Biochemist: The target is an RNA polymerase ECF-type sigma factor from Cytophagales, possibly just one domain of it.

Target sequence: MKSKEKEFLDLIAKHQKIIHKVCHLYTDNQDDHEDLFQEILLQLWQGYPRFKGDAKVTTWMYRVSLYTAISSIKKKHKRKEEAIYIQEQEQIEKTDPYEFENLRAAIDTLSETDKALVMLYLEEKSYKETADIMGMTESNVGVKLNRIKKKLKEILIAQ

Starting minibinder: MSEEEKEFEDQLGRPALVITEEQAKTYWRAKGGEGEPTPEEIERAKESFRQLILKILEEEKKQ

Structural biologist: All structures and binding effects here are computational predictions, not experimental measurements.

Biochemist: The first candidate is Lys55→His, in the binder's third helix. The lysine forms a salt bridge with target Glu5 and rests against target Leu9. Is it worth it?

Structural biologist: Probably not; binding is predicted to fall sharply. No reliable bound arrangement emerges. Histidine is shorter and mostly neutral, so it is probably a poor partner for that glutamate. The starting design remains the parent, the one we edit next.

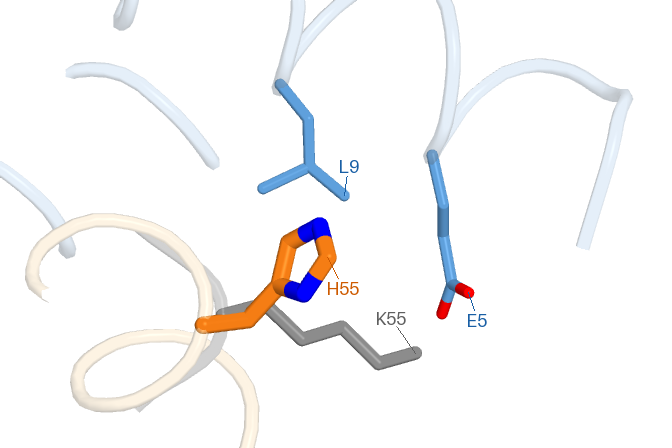
Lys55→His beside target Glu5 and Leu9, with the old side chain gray, the new one orange and target residues blue. Throughout, dashed lines are the polar contacts of just the one model drawn; the discussion ignores those that don't recur across predictions.

Biochemist: Further along that helix, binder Glu60 touches target Gln16 and hydrogen-bonds to target His20. Does Glu60→Ile give better affinity than the parent has?

Structural biologist: Yes, better predicted affinity, so this becomes the parent. Isoleucine keeps only the Gln16 contact. Elsewhere, binder Ile56 and Glu59 gain contacts with target Phe8 and Ala13 respectively, while binder Ile19, Lys31 and Leu52 lose some packing. A nonpolar group may settle here more easily than a carboxylate, which is costly to pull out of water.

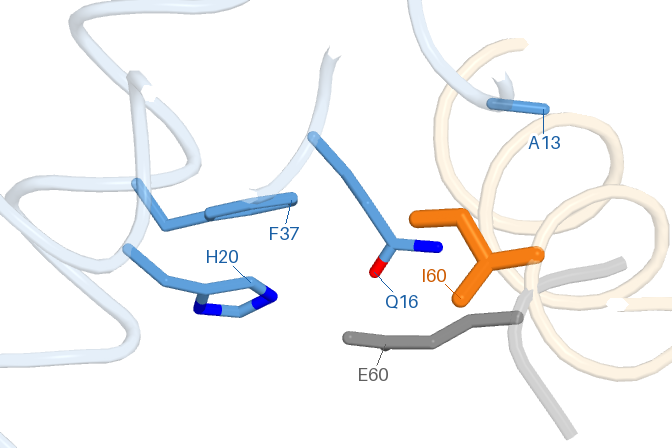
Glu60→Ile with target Ala13, Gln16, His20 and Phe37.

Biochemist: Next door, binder Glu59 pairs with target Lys6, touches Ala13 and sits near the like-charged Asp10. Does Glu59→Tyr leave binding intact?

Structural biologist: No, it is predicted to impair binding severely, and we keep the parent. The tyrosine hydrogen-bonds to target Lys6 and Asp10 and lies against Leu9, Asp10 and Ala13. That looks favorable, so apart from the lost salt bridge, the contacts offer little explanation.

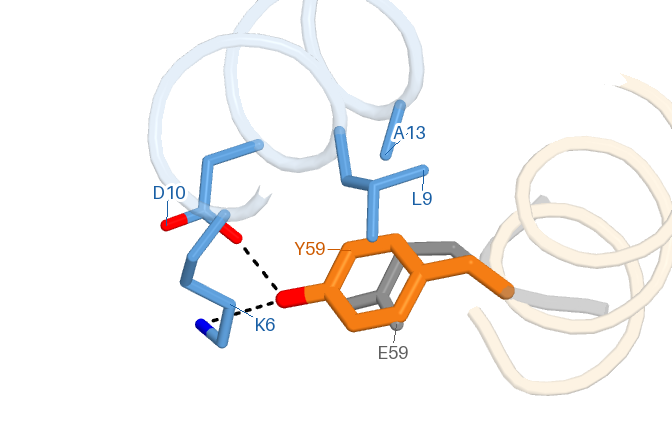
Glu59→Tyr with target Lys6, Leu9, Asp10 and Ala13.

Biochemist: What about Ile60→Arg in the binder, where isoleucine now leans on target Gln16? Is that worth making?

Structural biologist: Probably not; a large loss of binding is predicted, and the candidate finds no dependable placement. Isoleucine outperforms both charged residues tried here, which suggests the site prefers a compact nonpolar group. Ile60 stays.

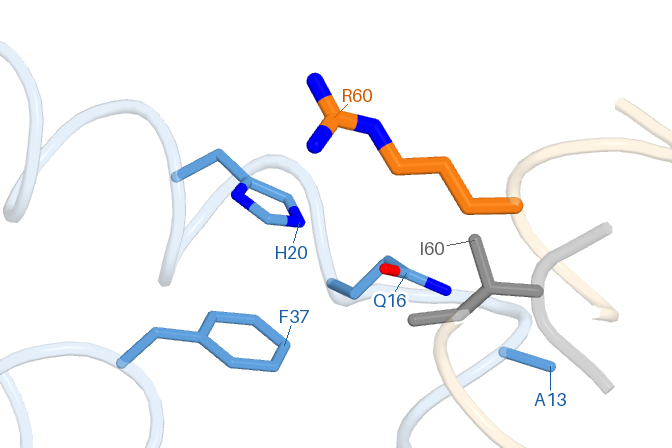
Ile60→Arg with target Ala13, Gln16, His20 and Phe37.

Biochemist: Binder Ile56, also in the third helix, sits among target Phe8, Leu9, Ile12 and Leu41. Does Ile56→Val improve on the parent's affinity?

Structural biologist: Yes, the computed affinity is better, and we carry it forward. Valine keeps target Leu9, Ile12 and Leu41, while binder Leu52 takes up the contact with Phe8. Being one carbon smaller may let the helix nestle more comfortably into this hydrophobic patch.

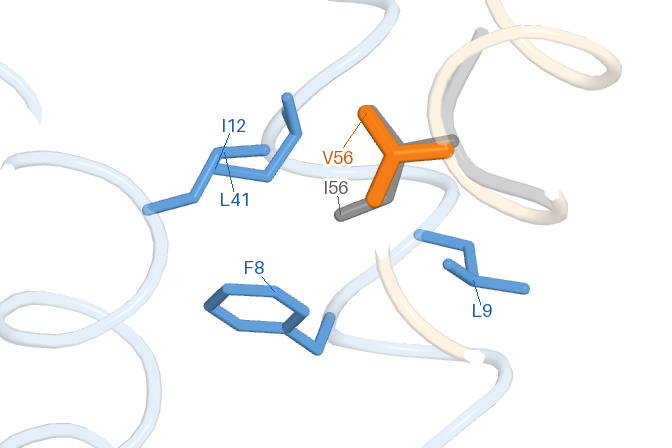
Ile56→Val among target Phe8, Leu9, Ile12 and Leu41.

Biochemist: Now Thr26→Asp together with Lys55→Glu. Thr26, in the binder's second helix, touches target Leu42, and Lys55 still meets target Glu5 and Leu9. Does binding survive?

Structural biologist: It is predicted to suffer badly, with no convincing complex, so neither edit is kept. Aspartate would put a charge against a leucine, and glutamate would turn attraction to Glu5 into repulsion. Either could be responsible.

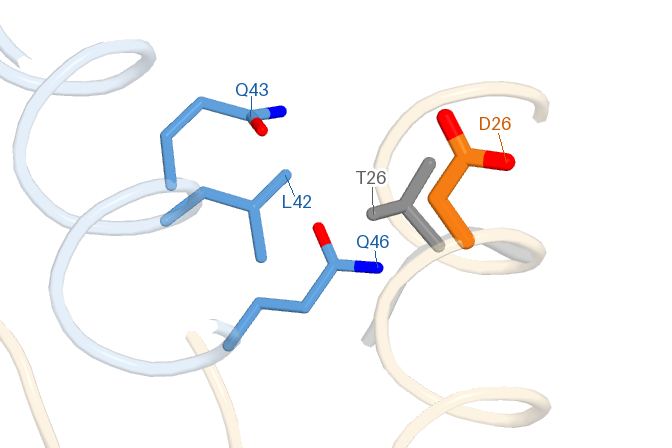
Thr26→Asp, laid onto the parent's pose, with target Leu42, Gln43 and Gln46.

Biochemist: Binder Lys31, in the second helix, has no consistent target contact in this parent. Is Lys31→Glu worthwhile?

Structural biologist: Probably, yes. A gain in binding is predicted, making this the new parent. The glutamate hydrogen-bonds to target Trp45. The likely reason is that a carboxylate can accept a hydrogen bond from the indole NH, which lysine cannot.

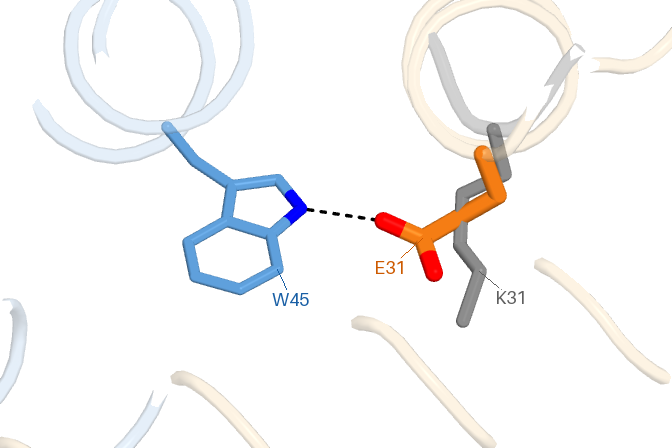
Lys31→Glu beside target Trp45.

Biochemist: Here is Lys55→His on the current parent, where the binder's lysine still bridges to target Glu5 and touches Leu9. Does it give better affinity?

Structural biologist: No, poorer predicted affinity, though the drop is milder than before. This time histidine is modelled hydrogen-bonding to Glu5 and touching Leu9. A neutral hydrogen bond seems an incomplete substitute for the charge pair, so the lysine stays.

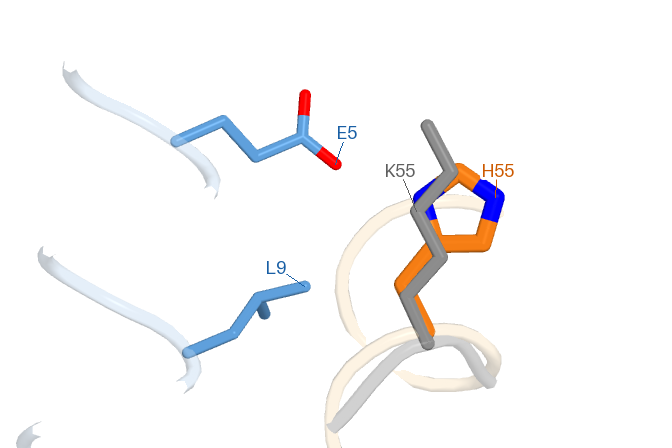
Lys55→His with target Glu5 and Leu9.

Biochemist: One helical turn away, binder Leu52 lies against target Glu5, Phe8 and Trp45. Does Leu52→Met leave binding intact?

Structural biologist: No, the predicted damage is large, and we keep leucine. Methionine retains target Trp45 and reaches Leu41, but loses Glu5 and Phe8. Both side chains are hydrophobic, so shape probably matters, with branched leucine filling the spot better than a flexible, unbranched chain.

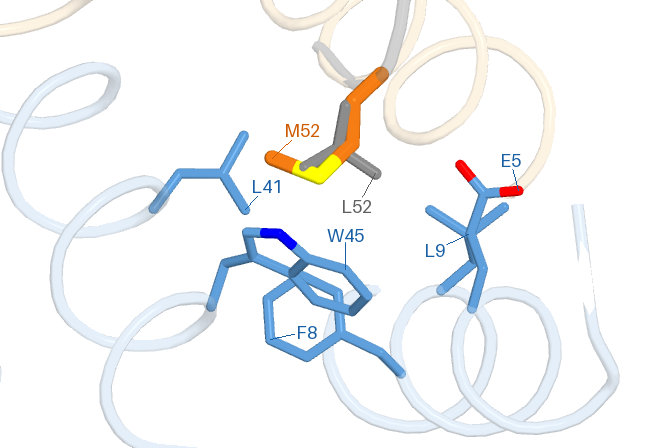
Leu52→Met among target Glu5, Phe8, Leu9, Leu41 and Trp45.

Biochemist: Binder Glu22, in the second helix, makes no lasting contact with the target. Is Glu22→Gln worth it?

Structural biologist: Not for binding; essentially no change is expected. Glutamine doesn't engage the target either, so the charge here appears to matter little. The parent stands.

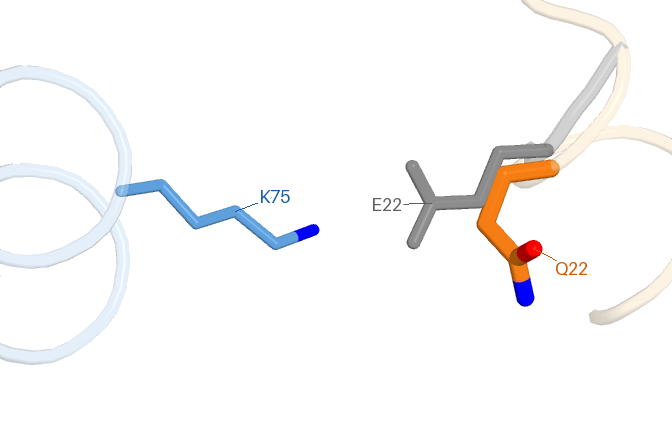
Glu22→Gln with target Lys75.

Biochemist: The next candidate combines Glu31→Met and Lys55→Leu. Binder Glu31 hydrogen-bonds to target Trp45, while Lys55 holds target Glu5 and Leu9. Is affinity better than the parent's?

Structural biologist: No, it is predicted to be much poorer, so both are dropped. Methionine touches Trp45 and leucine touches Leu9, but the hydrogen bond and salt bridge are gone. Binder Leu52 also loses target Glu5, and binder Glu59 loses target Ala13. Packing apparently can't replace those polar links, though we can't apportion the loss between the edits.

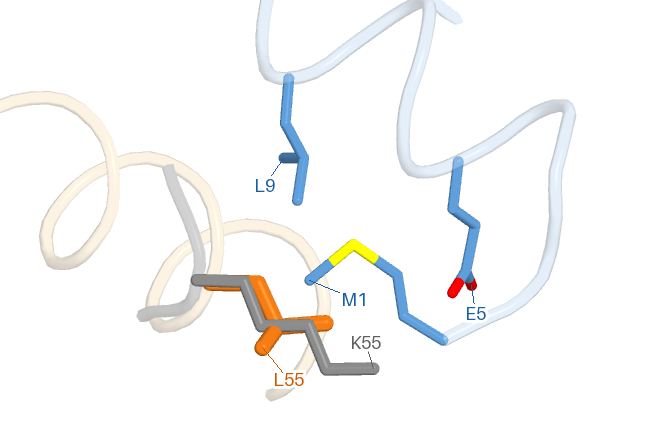
Lys55→Leu with target Met1, Glu5 and Leu9.

Biochemist: Back to binder Glu22, which still has no regular partner on the target. Does Glu22→Tyr leave binding intact?

Structural biologist: No, a steep decline is predicted, and Glu22 stays. The tyrosine only grazes target Glu39 and Gln43. Since glutamine is tolerated, bulk is a likelier culprit than lost charge, but such faint contacts don't really explain it.

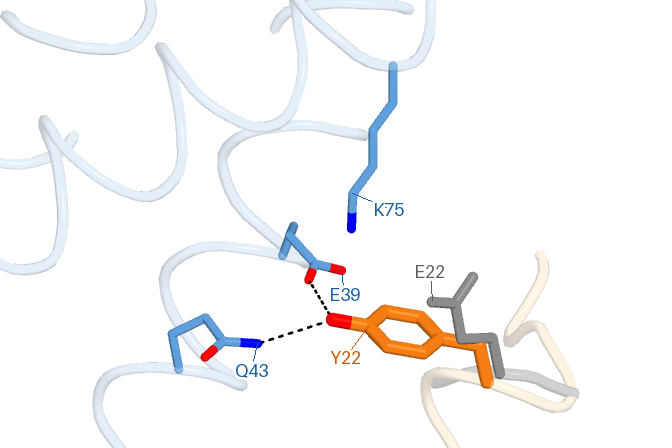
Glu22→Tyr with target Glu39, Gln43 and Lys75.

Biochemist: Consider Lys55→Met by itself, replacing the binder's partner for target Glu5 and Leu9. Is it worth it?

Structural biologist: Probably not; predicted binding falls a long way, and the parent is unchanged. Methionine keeps the Leu9 contact but cannot form the salt bridge, and binder Leu52 slips off target Glu5. Because methionine resembles lysine's long stalk, this points to the positive tip as the important part.

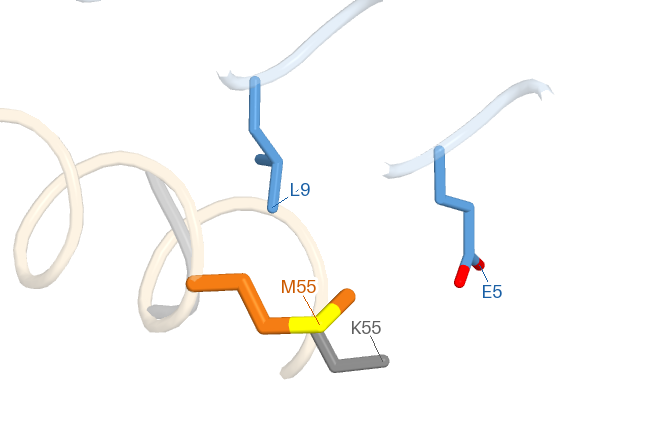
Lys55→Met with target Glu5 and Leu9.

Biochemist: Ile19, in the loop before the binder's second helix, just brushes target Gln38. Does Ile19→Tyr give better affinity?

Structural biologist: No, far poorer computed affinity, so we keep isoleucine. Tyrosine hydrogen-bonds to Gln38, but the binder's Val18 backbone and Gln23 both lose their hydrogen bonds to that residue, and its Leu52 loses target Glu5. The new bond seems to come at the expense of an established network.

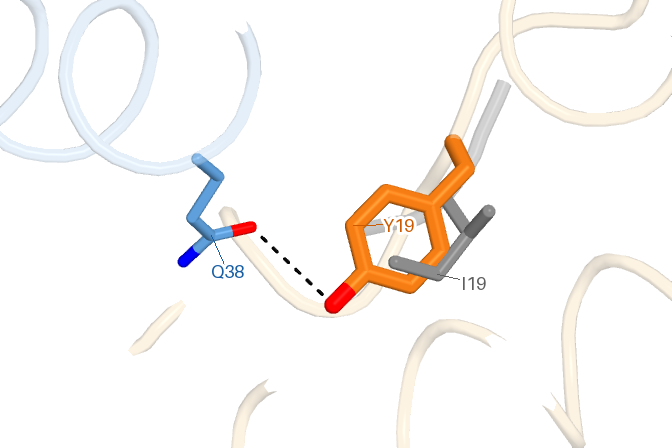
Ile19→Tyr beside target Gln38.

Biochemist: Binder Tyr27, in the second helix, lies against target Leu42 and Trp45. Is binding preserved with Tyr27→Ile?

Structural biologist: No, it is predicted to weaken greatly, and no trustworthy bound position is found. Isoleucine probably lacks the reach and flat surface to cover both residues. Tyr27 stays.

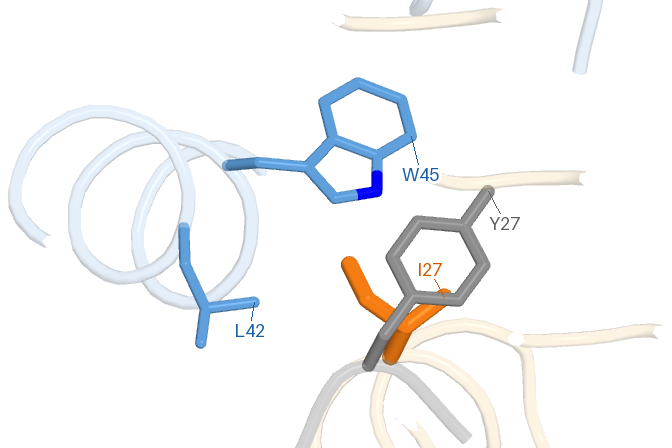
Tyr27→Ile with target Leu42 and Trp45.

Biochemist: In the third helix, binder Ile53 touches target Gln38. Is Ile53→Val worth making?

Structural biologist: Not for binding; it is expected to stay about the same. Valine touches target Leu41 instead, apparently an even trade, so we stay with the parent.

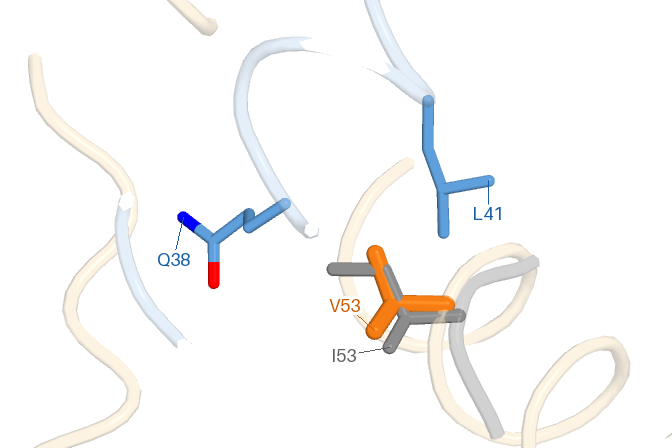
Ile53→Val with target Gln38 and Leu41.

Biochemist: Take Leu57→Tyr with Glu59→Tyr, in that same binder helix. Leu57 has no persistent target contact. Glu59 pairs with target Lys6, touches Leu9 and Ala13, and sits near Asp10. Does this beat the parent's affinity?

Structural biologist: Yes, predicted affinity improves, and both edits are kept. Tyr57 meets target Phe37, and Tyr59 rests on target Leu9. Binder Val56 gains target Phe37 while giving up Ile12. Added aromatic packing may outweigh the lost salt bridge. Still, Glu59→Tyr alone fared badly in an earlier parent, and Leu57→Tyr is never tried alone, so neither can take the credit.

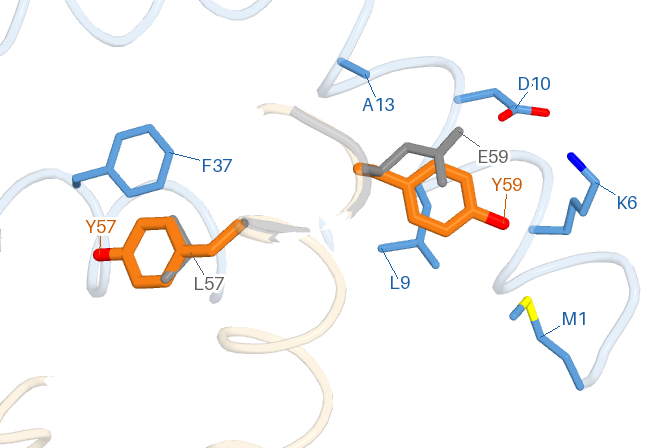
Leu57→Tyr and Glu59→Tyr with target Met1, Lys6, Leu9, Asp10, Ala13 and Phe37.

Biochemist: Which design is best overall?

Structural biologist: That last candidate, carrying Lys31→Glu, Ile56→Val, Leu57→Tyr, Glu59→Tyr and Ile60→Ile's predecessor edit, Glu60→Ile. It is predicted to bind far better than the start, with a confidently modelled interface.

Final sequence: MSEEEKEFEDQLGRPALVITEEQAKTYWRAEGGEGEPTPEEIERAKESFRQLILKVYEYIKKQ

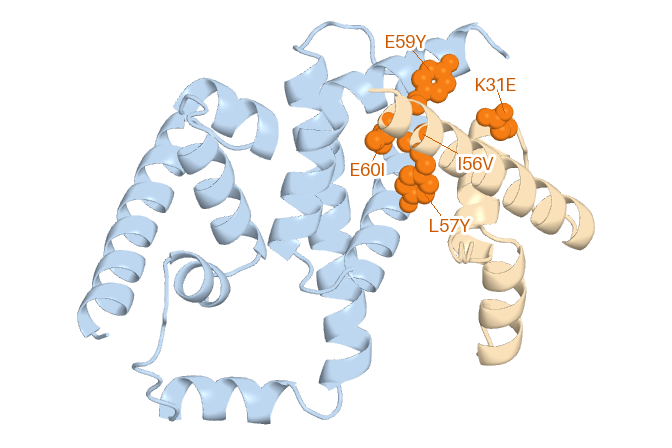
The final complex, with the target pale blue, the binder pale orange and side chains that differ from the start as orange spheres.

Biochemist: So what does this target want from a binder?

Structural biologist: The predictions favor well-fitted hydrophobic packing secured by polar anchors. On the binder's third helix, that means leucine at 52 against target Phe8 and Trp45, a small valine at 56 against Leu9, Phe37 and Leu41, and isoleucine at 60 against Gln16. Position 53 takes isoleucine or valine, and tyrosines at 57 and 59 are supported only as a pair. On the second helix, they favor an aromatic ring at 27 over target Leu42 and Trp45.

The anchors are a positive charge at binder position 55 for target Glu5, a hydrogen-bond acceptor at 31 for target Trp45, and the bonds from the binder's Val18 backbone and Gln23 to target Gln38. The predictions argue against removing the charge at 55, putting a charge at 60, swapping the branched leucine at 52 for methionine, giving up the ring at 27, or adding a bulky tyrosine at 19 or 22.